Biochemist: Our target is the Holliday junction resolvase RecU from Jeotgalibaca porci: MKYPSNMQNKANNNQGKIFEKLIELGCKKYARANKAFIEKIPEDFHPQKIDKTNGKATGYYKAKAQPDFQGTLQGGRSICFESKYTSADRIKSSVITKNQAECLTMHSDLGAYVGVCCQINKTVAFVPWDTWKNMKKIYGRMYITEEEAKVYQIPSPMYIDFLYLHELGVC

The starting design is a 69-residue minibinder: MKKIIFKEGDTKIILLLSPEAQKNPELAGKYFELGMDLVREIKKFAPLKEVKMRFPTPDRLDIDFDFKQ

Modelled complex:
Amino acid sequence: MKYPSNMQNKANNNQGKIFEKLIELGCKKYARANKAFIEKIPEDFHPQKIDKTNGKATGYYKAKAQPDFQGTLQGGRSICFESKYTSADRIKSSVITKNQAECLTMHSDLGAYVGVCCQINKTVAFVPWDTWKNMKKIYGRMYITEEEAKVYQIPSPMYIDFLYLHELGVC
Amino acid sequence: MKKIIFKEGDTKIILLLSPEAQKNPELAGKYFELGMDLVREIKKFAPLKEVKMRFPTPDRLDIDFDFKQ
């Protein structure tokens, strides 16, 4: 029996779960320091039918448009962002769905601190939404390389310090 | 649709991938692992004969459960 190899980026998916947990740890640290209150929005399974007579049930997962993480910074500014991990040397724009991009854009247009908190191979970065949504114009392609992401690199010793650039005044 | 059949314990898993899902394995893989986690949790309470997992797009996973009865 073979687990599907092209869906079976199991190490990448496990590292993505670890990356997300490190972001959650950052959220807890910021809350204890009274710097931000940020929560993760969970993924939900949506049941559709239960047929007890025939022993069948159906349902689905669908990617939500809502950002993975949402909250409020000290001073009242909203923050929201997606978290993404890849072991590849580049991250494609398509990891953010069209609906998610529309949602992030609406938040950004209203003045929120918005971006994509990502790890590309070994580089951990918080890419501002204006950079992400305009990557074709800025980089000439529909992906960002690890080297390009280093401009937005953030510390990640035992948690993801995703407010690092905001604290430095880099928008 | 690309069809992949494998087993999780005594449960048959049928995975169906649209061309779009095949081109975005990072996004589809996230939902595939969520689906497999759900299968494992359900198996703690009820035996599953078969589970069909269908990706019409990389951001949607439809799941059909067929219980042993």

Where do they meet?

Structural biologist: The binder's fourth strand pairs with the target backbone from G55 to A63. Its second helix lies against target E43, F45 and Y61 and, with its first two strands, also meets the target's N-terminal stretch. Every structure and binding effect we discuss is predicted by computation, not measured.

Biochemist: Each mutant is compared with the template, the best design so far. What does F6V/M36S do?

Structural biologist: By the model, it is much less likely to bind. Binder F6, in the first strand, rests against target Y3 and P4, while M36, in the second helix, grazes Y3. The mutant has no reliable placement on the target. Both side chains shrink, and either could be responsible.

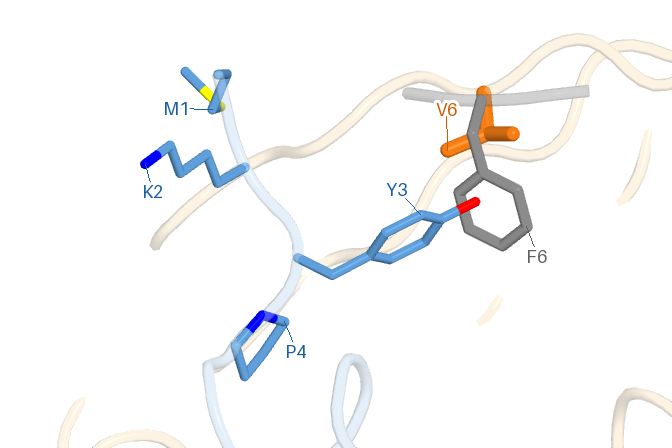
F6V near target Y3 and P4, with the old side chain gray, the new one orange and target residues blue. In every panel, a dashed line is a polar contact in that particular model; the discussion ignores those that don't recur across predictions.

Biochemist: And Y31M?

Structural biologist: Predicted binding becomes far less likely. From the second helix, binder Y31 hydrogen-bonds to target E43 and nestles against Y61 and A63. Methionine has neither hydroxyl nor ring, which may be why no convincing complex emerges.

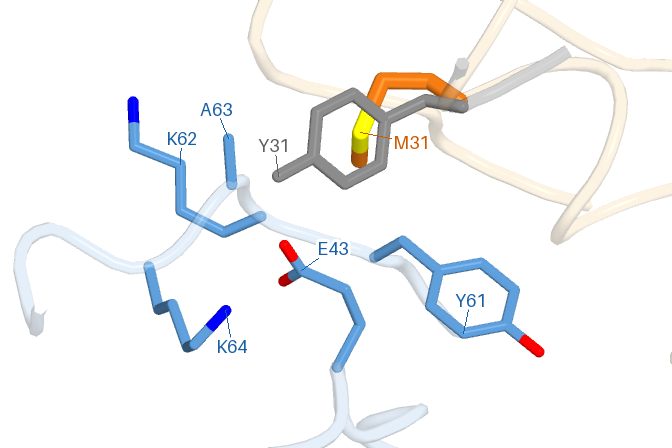
Y31M with target E43, Y61 and A63.

Biochemist: What about P25E/D66E?

Structural biologist: The model finds it more likely to bind, so it becomes the template. Position 25, early in the second helix, only brushes the target before and after, and the fourth-strand replacement gives up D66's salt bridge to target K56. Elsewhere, binder E26 gains a hydrogen bond to target T86, and K30 a salt bridge to D68. The helix may seat better, though neither replacement can be credited alone.

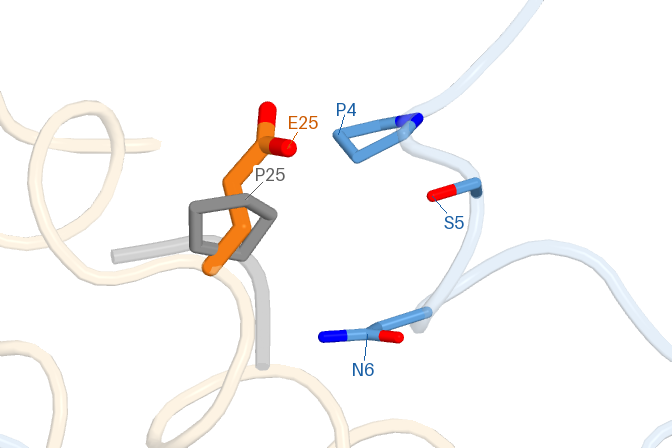
P25E beside target P4, S5 and N6.

Biochemist: How does L38W/Q69A fare?

Structural biologist: It is about as likely to bind in the model, and the template stays. Tryptophan keeps the helix leucine's contacts with target F45 and Y61 and adds a hydrogen bond to Y61. Alanine drops the faint contacts of the binder's terminal Q69. There seems to be room for a large ring at 38, without a net gain.

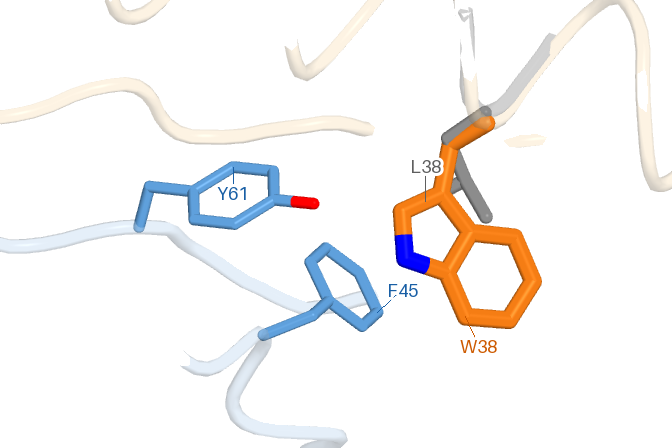
L38W against target F45 and Y61.

Biochemist: Take F45K, at the binder's own position 45.

Structural biologist: Binding is more likely, by the model, and this is the new template. Neither side chain at this second-helix position holds a lasting target contact. Binder F6 and F32 leave target Y3, with F6 now meeting Q8 and F32 meeting A11. The benefit looks indirect, and the contacts don't establish its cause.

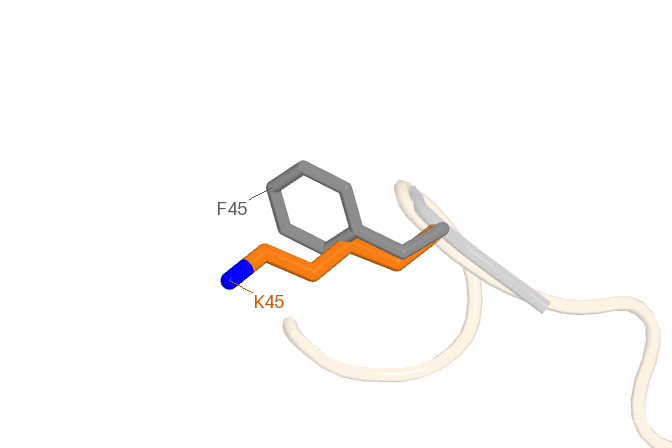
F45K, with no target residue close enough to be drawn.

Biochemist: What happens with D37L?

Structural biologist: The predicted chance of binding falls sharply. Binder D37, in the second helix, forms a salt bridge with target K17, whereas leucine finds no stable partner. Binder F6 and F32 also lose target Q8. That charge pair probably helps hold the target's N-terminal region in place.

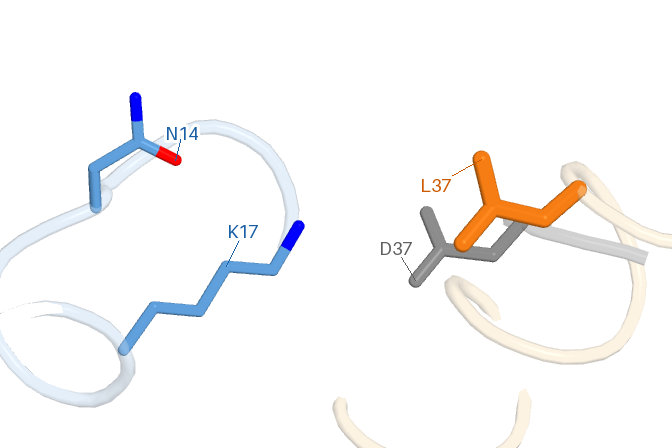
D37L near target N14 and K17.

Biochemist: And E33Q/L34K, in the same helix?

Structural biologist: The modelled likelihood of binding hardly moves, so the template stands. Where glutamate leans on target K10 and A11, glutamine hydrogen-bonds to N14 and the N13 backbone. Lysine keeps leucine's contact with target Y61 but loses E43, and binder K30 loses its bridge to D68. Gains and losses may cancel.

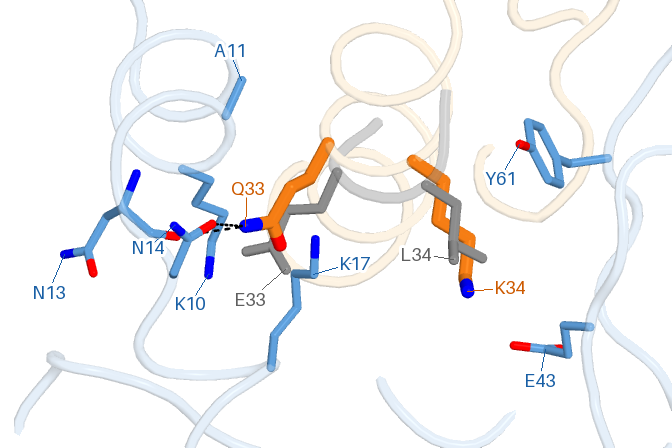
E33Q/L34K with target K10, A11, N13, N14, E43 and Y61.

Biochemist: What of L15M/L17V?

Structural biologist: That mutant is far less likely to bind, the model says. Both leucines, in the second strand, touch target M7. Methionine meets P4 instead, the shorter valine loses contact, and binder F32 also comes away from M7. The pair seems to dismantle a hydrophobic cradle for that target side chain.

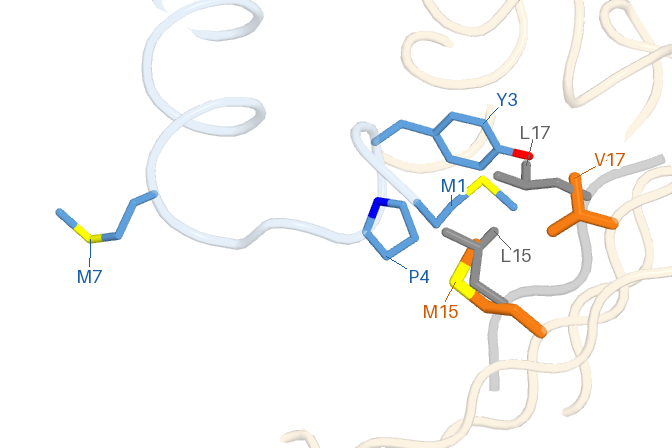
L15M/L17V near target P4 and M7.

Biochemist: How about F32G/L34F?

Structural biologist: The model makes binding much less likely. Glycine gives up all of binder F32's contacts with target M7, Q8 and A11, while phenylalanine at 34 retains E43 and Y61. I suspect the glycine, which strips nonpolar surface and tends to destabilize helices, but the two aren't separated here.

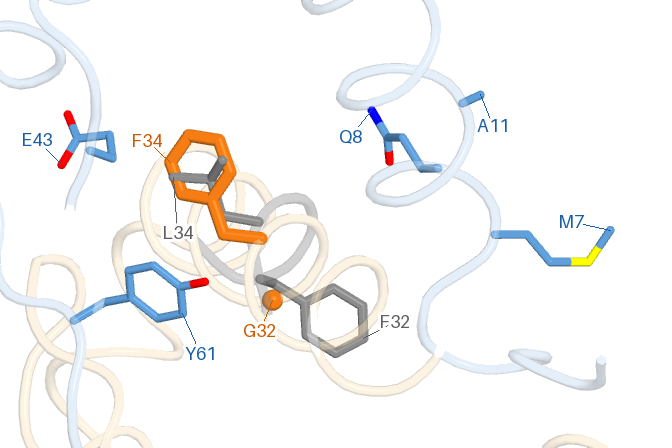
F32G/L34F with target M7, Q8, A11, E43 and Y61.

Biochemist: And L61I?

Structural biologist: It is much less likely to bind, according to the model. In the fourth strand, both residues touch target Y61 and pair with its backbone. Farther off, binder F32 loses target Q8 and E33 loses A11. Branching nearer the backbone might disturb the binder's core, but the local contacts don't explain so large a drop.

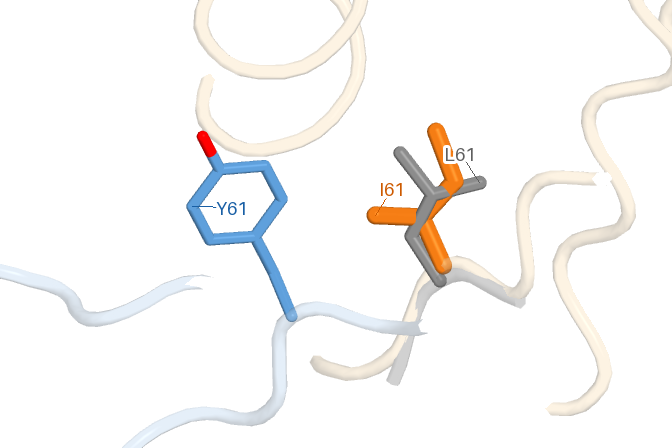
L61I beside target Y61.

Biochemist: What does E26W/R60V give?

Structural biologist: A large fall in the predicted likelihood of binding. Binder E26, in the second helix, has a salt bridge to target K10 and a hydrogen bond to T86; tryptophan loses both and lies against K84. In the fourth strand, valine keeps R60's contact with target K62 but loses Y60. Either change could contribute.

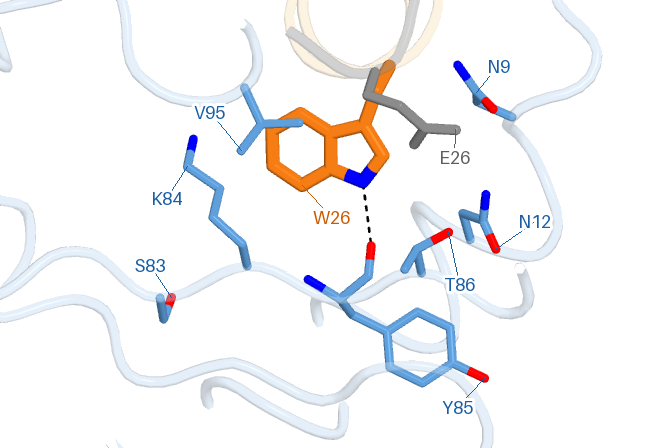
E26W near target K84, T86 and V95.

Biochemist: And F32V/E33K?

Structural biologist: This one is more likely to bind, by the model, and takes over as template. Valine still touches target M7 and A11, trading Q8 for K10, so an aromatic ring seems unnecessary here. Lysine leaves K10 and A11 to meet N13 and hydrogen-bond to N14. Binder E25 and R40 gain hydrogen bonds to target N6 and the A11 backbone. The pair may fit this stretch more closely, and the credit is shared.

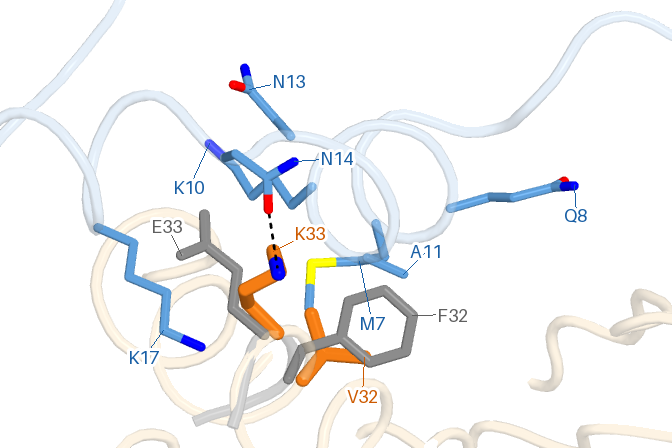
F32V/E33K with target M7, K10, A11, N13 and N14.

Biochemist: What about F65W?

Structural biologist: Its modelled prospects of binding are far poorer. Binder F65, in the fourth strand, sits against target F45 and A57 and pairs with the A57 backbone. With tryptophan, the binder's position is uncertain. The larger ring probably doesn't fit beside the paired strands.

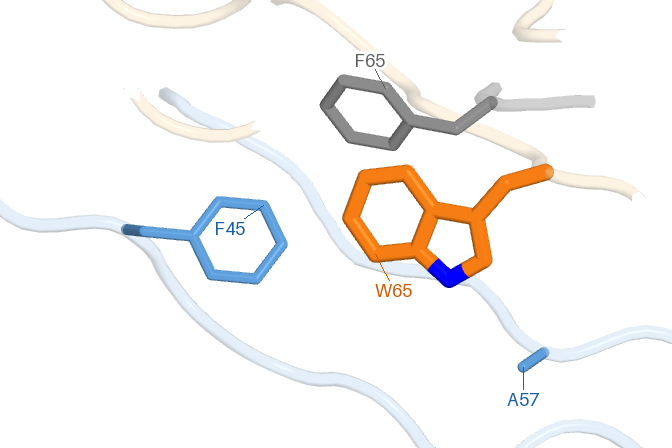
F65W with target F45 and A57.

Biochemist: How does F6I/G29L compare?

Structural biologist: It is less likely to bind in the model. Isoleucine preserves F6's contact with target Q8. In the second helix, G29 only skims target M7 and K10, whereas leucine presses against K10 and A11. Binder L17 loses target M7 and E25 its hydrogen bond to N6, so the added bulk may displace the target's helix.

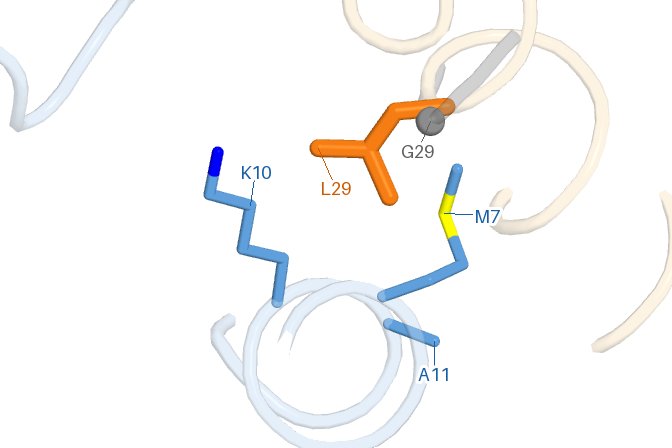
G29L near target M7, K10 and A11.

Biochemist: And D64Y/Q69T?

Structural biologist: Binding is predicted to be far less likely. Tyrosine, like aspartate, touches target T58 from the fourth strand. Threonine loses the hydrogen bond that binder Q69 now makes to the target's N54 backbone. These modest changes don't readily account for the result.

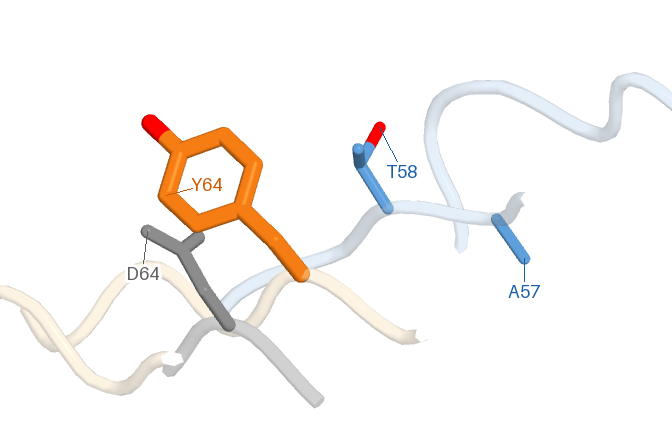
D64Y beside target A57 and T58.

Biochemist: What happens with K30V/Y31K?

Structural biologist: The model rates it much less likely to bind. Valine loses binder K30's salt bridges to target E43 and D68. Lysine at 31 makes its own bridge to E43 but gives up tyrosine's contacts with Y61 and A63. As with Y31M, the missing ring may matter, and one new charge pair doesn't appear to compensate.

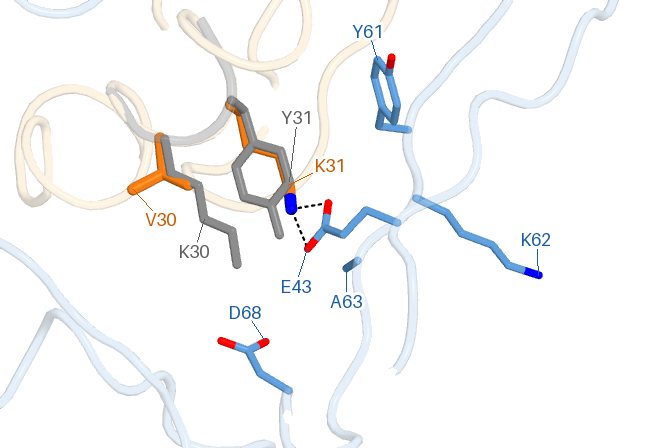
K30V/Y31K with target E43, Y61, A63 and D68.

Biochemist: Consider I5Q/E25I.

Structural biologist: The likelihood of binding drops steeply in the prediction. Position 5, in the first strand, makes no lasting target contact either way. Isoleucine at 25 loses glutamate's hydrogen bond to target N6 and its contact with M7, and binder E26 loses its bridge to K10. That suggests a polar role for 25, although glutamine at 5 could also unsettle the fold.

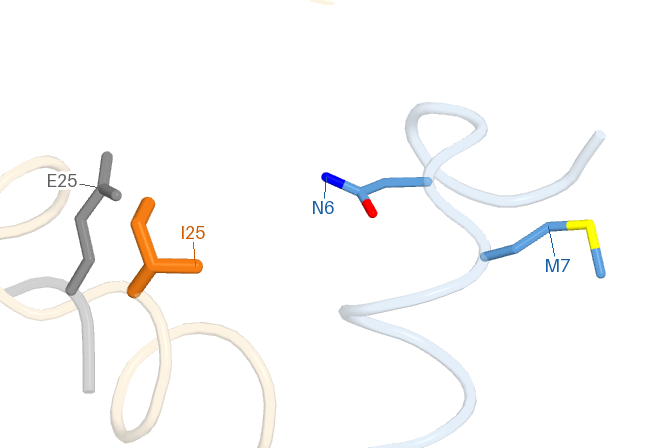
E25I near target N6 and M7.

Biochemist: And L38I/D59E?

Structural biologist: Much less likely to bind, by the model. Binder L38 rests on target F45 and Y61. D59, in the loop before the fourth strand, forms a salt bridge with target K62 and pairs with the A63 backbone. The mutant settles into no dependable arrangement. Since 38 tolerates tryptophan, the trouble may be isoleucine's branching or glutamate's extra length.

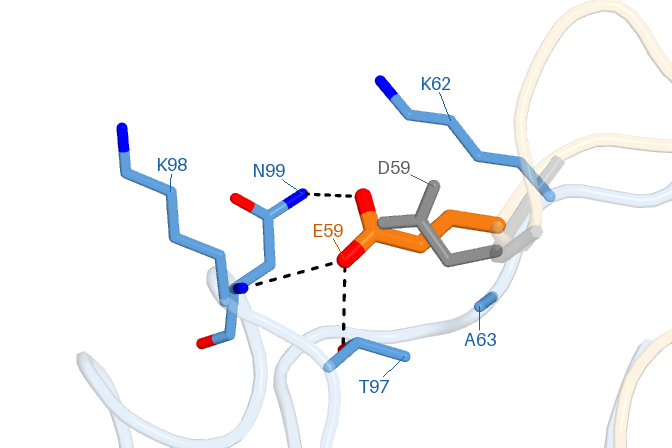
D59E with target K62, A63 and T97.

Biochemist: Which design is best overall?

Structural biologist: The one carrying P25E/F32V/E33K/F45K/D66E. By the model, it is far more likely to bind than the starting design, and its interface is predicted with confidence. Its sequence is: MKKIIFKEGDTKIILLLSPEAQKNEELAGKYVKLGMDLVREIKKKAPLKEVKMRFPTPDRLDIDFEFKQ

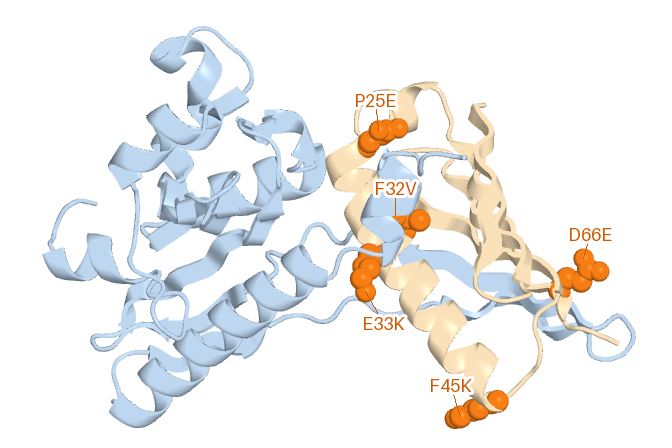
The whole final complex, with the target pale blue, the binder pale orange and side chains that differ from the start as orange spheres.

Biochemist: So what does this target want from a binder?

Structural biologist: The predictions favor a strand paired with the target backbone through binder positions 59, 61, 63, 65 and 67, and hydrophobic cover for target F45 and Y61 from Y31, L38, L61, I63 and F65. Shape appears to count: tyrosine at 31, leucine at 61 and phenylalanine at 65 each beat a single hydrophobic replacement.

Around that patch, they favor matched charges, clearest for binder D37 with target K17. Binder K30 with target E43 and D68, E26 with K10, and D59 with K62 are supported only by paired replacements.

For the target's N-terminal helix, they favor nonpolar side chains at binder 17 and 32 around M7, hydrogen-bonding ones at 25 and 33, and probably little bulk at 29. Away from the interface, lysine beats phenylalanine at binder 45. They disfavor trading salt bridges for hydrophobic residues, removing the side chain at 32, enlarging 65, and assuming that a similar residue will fit equally well.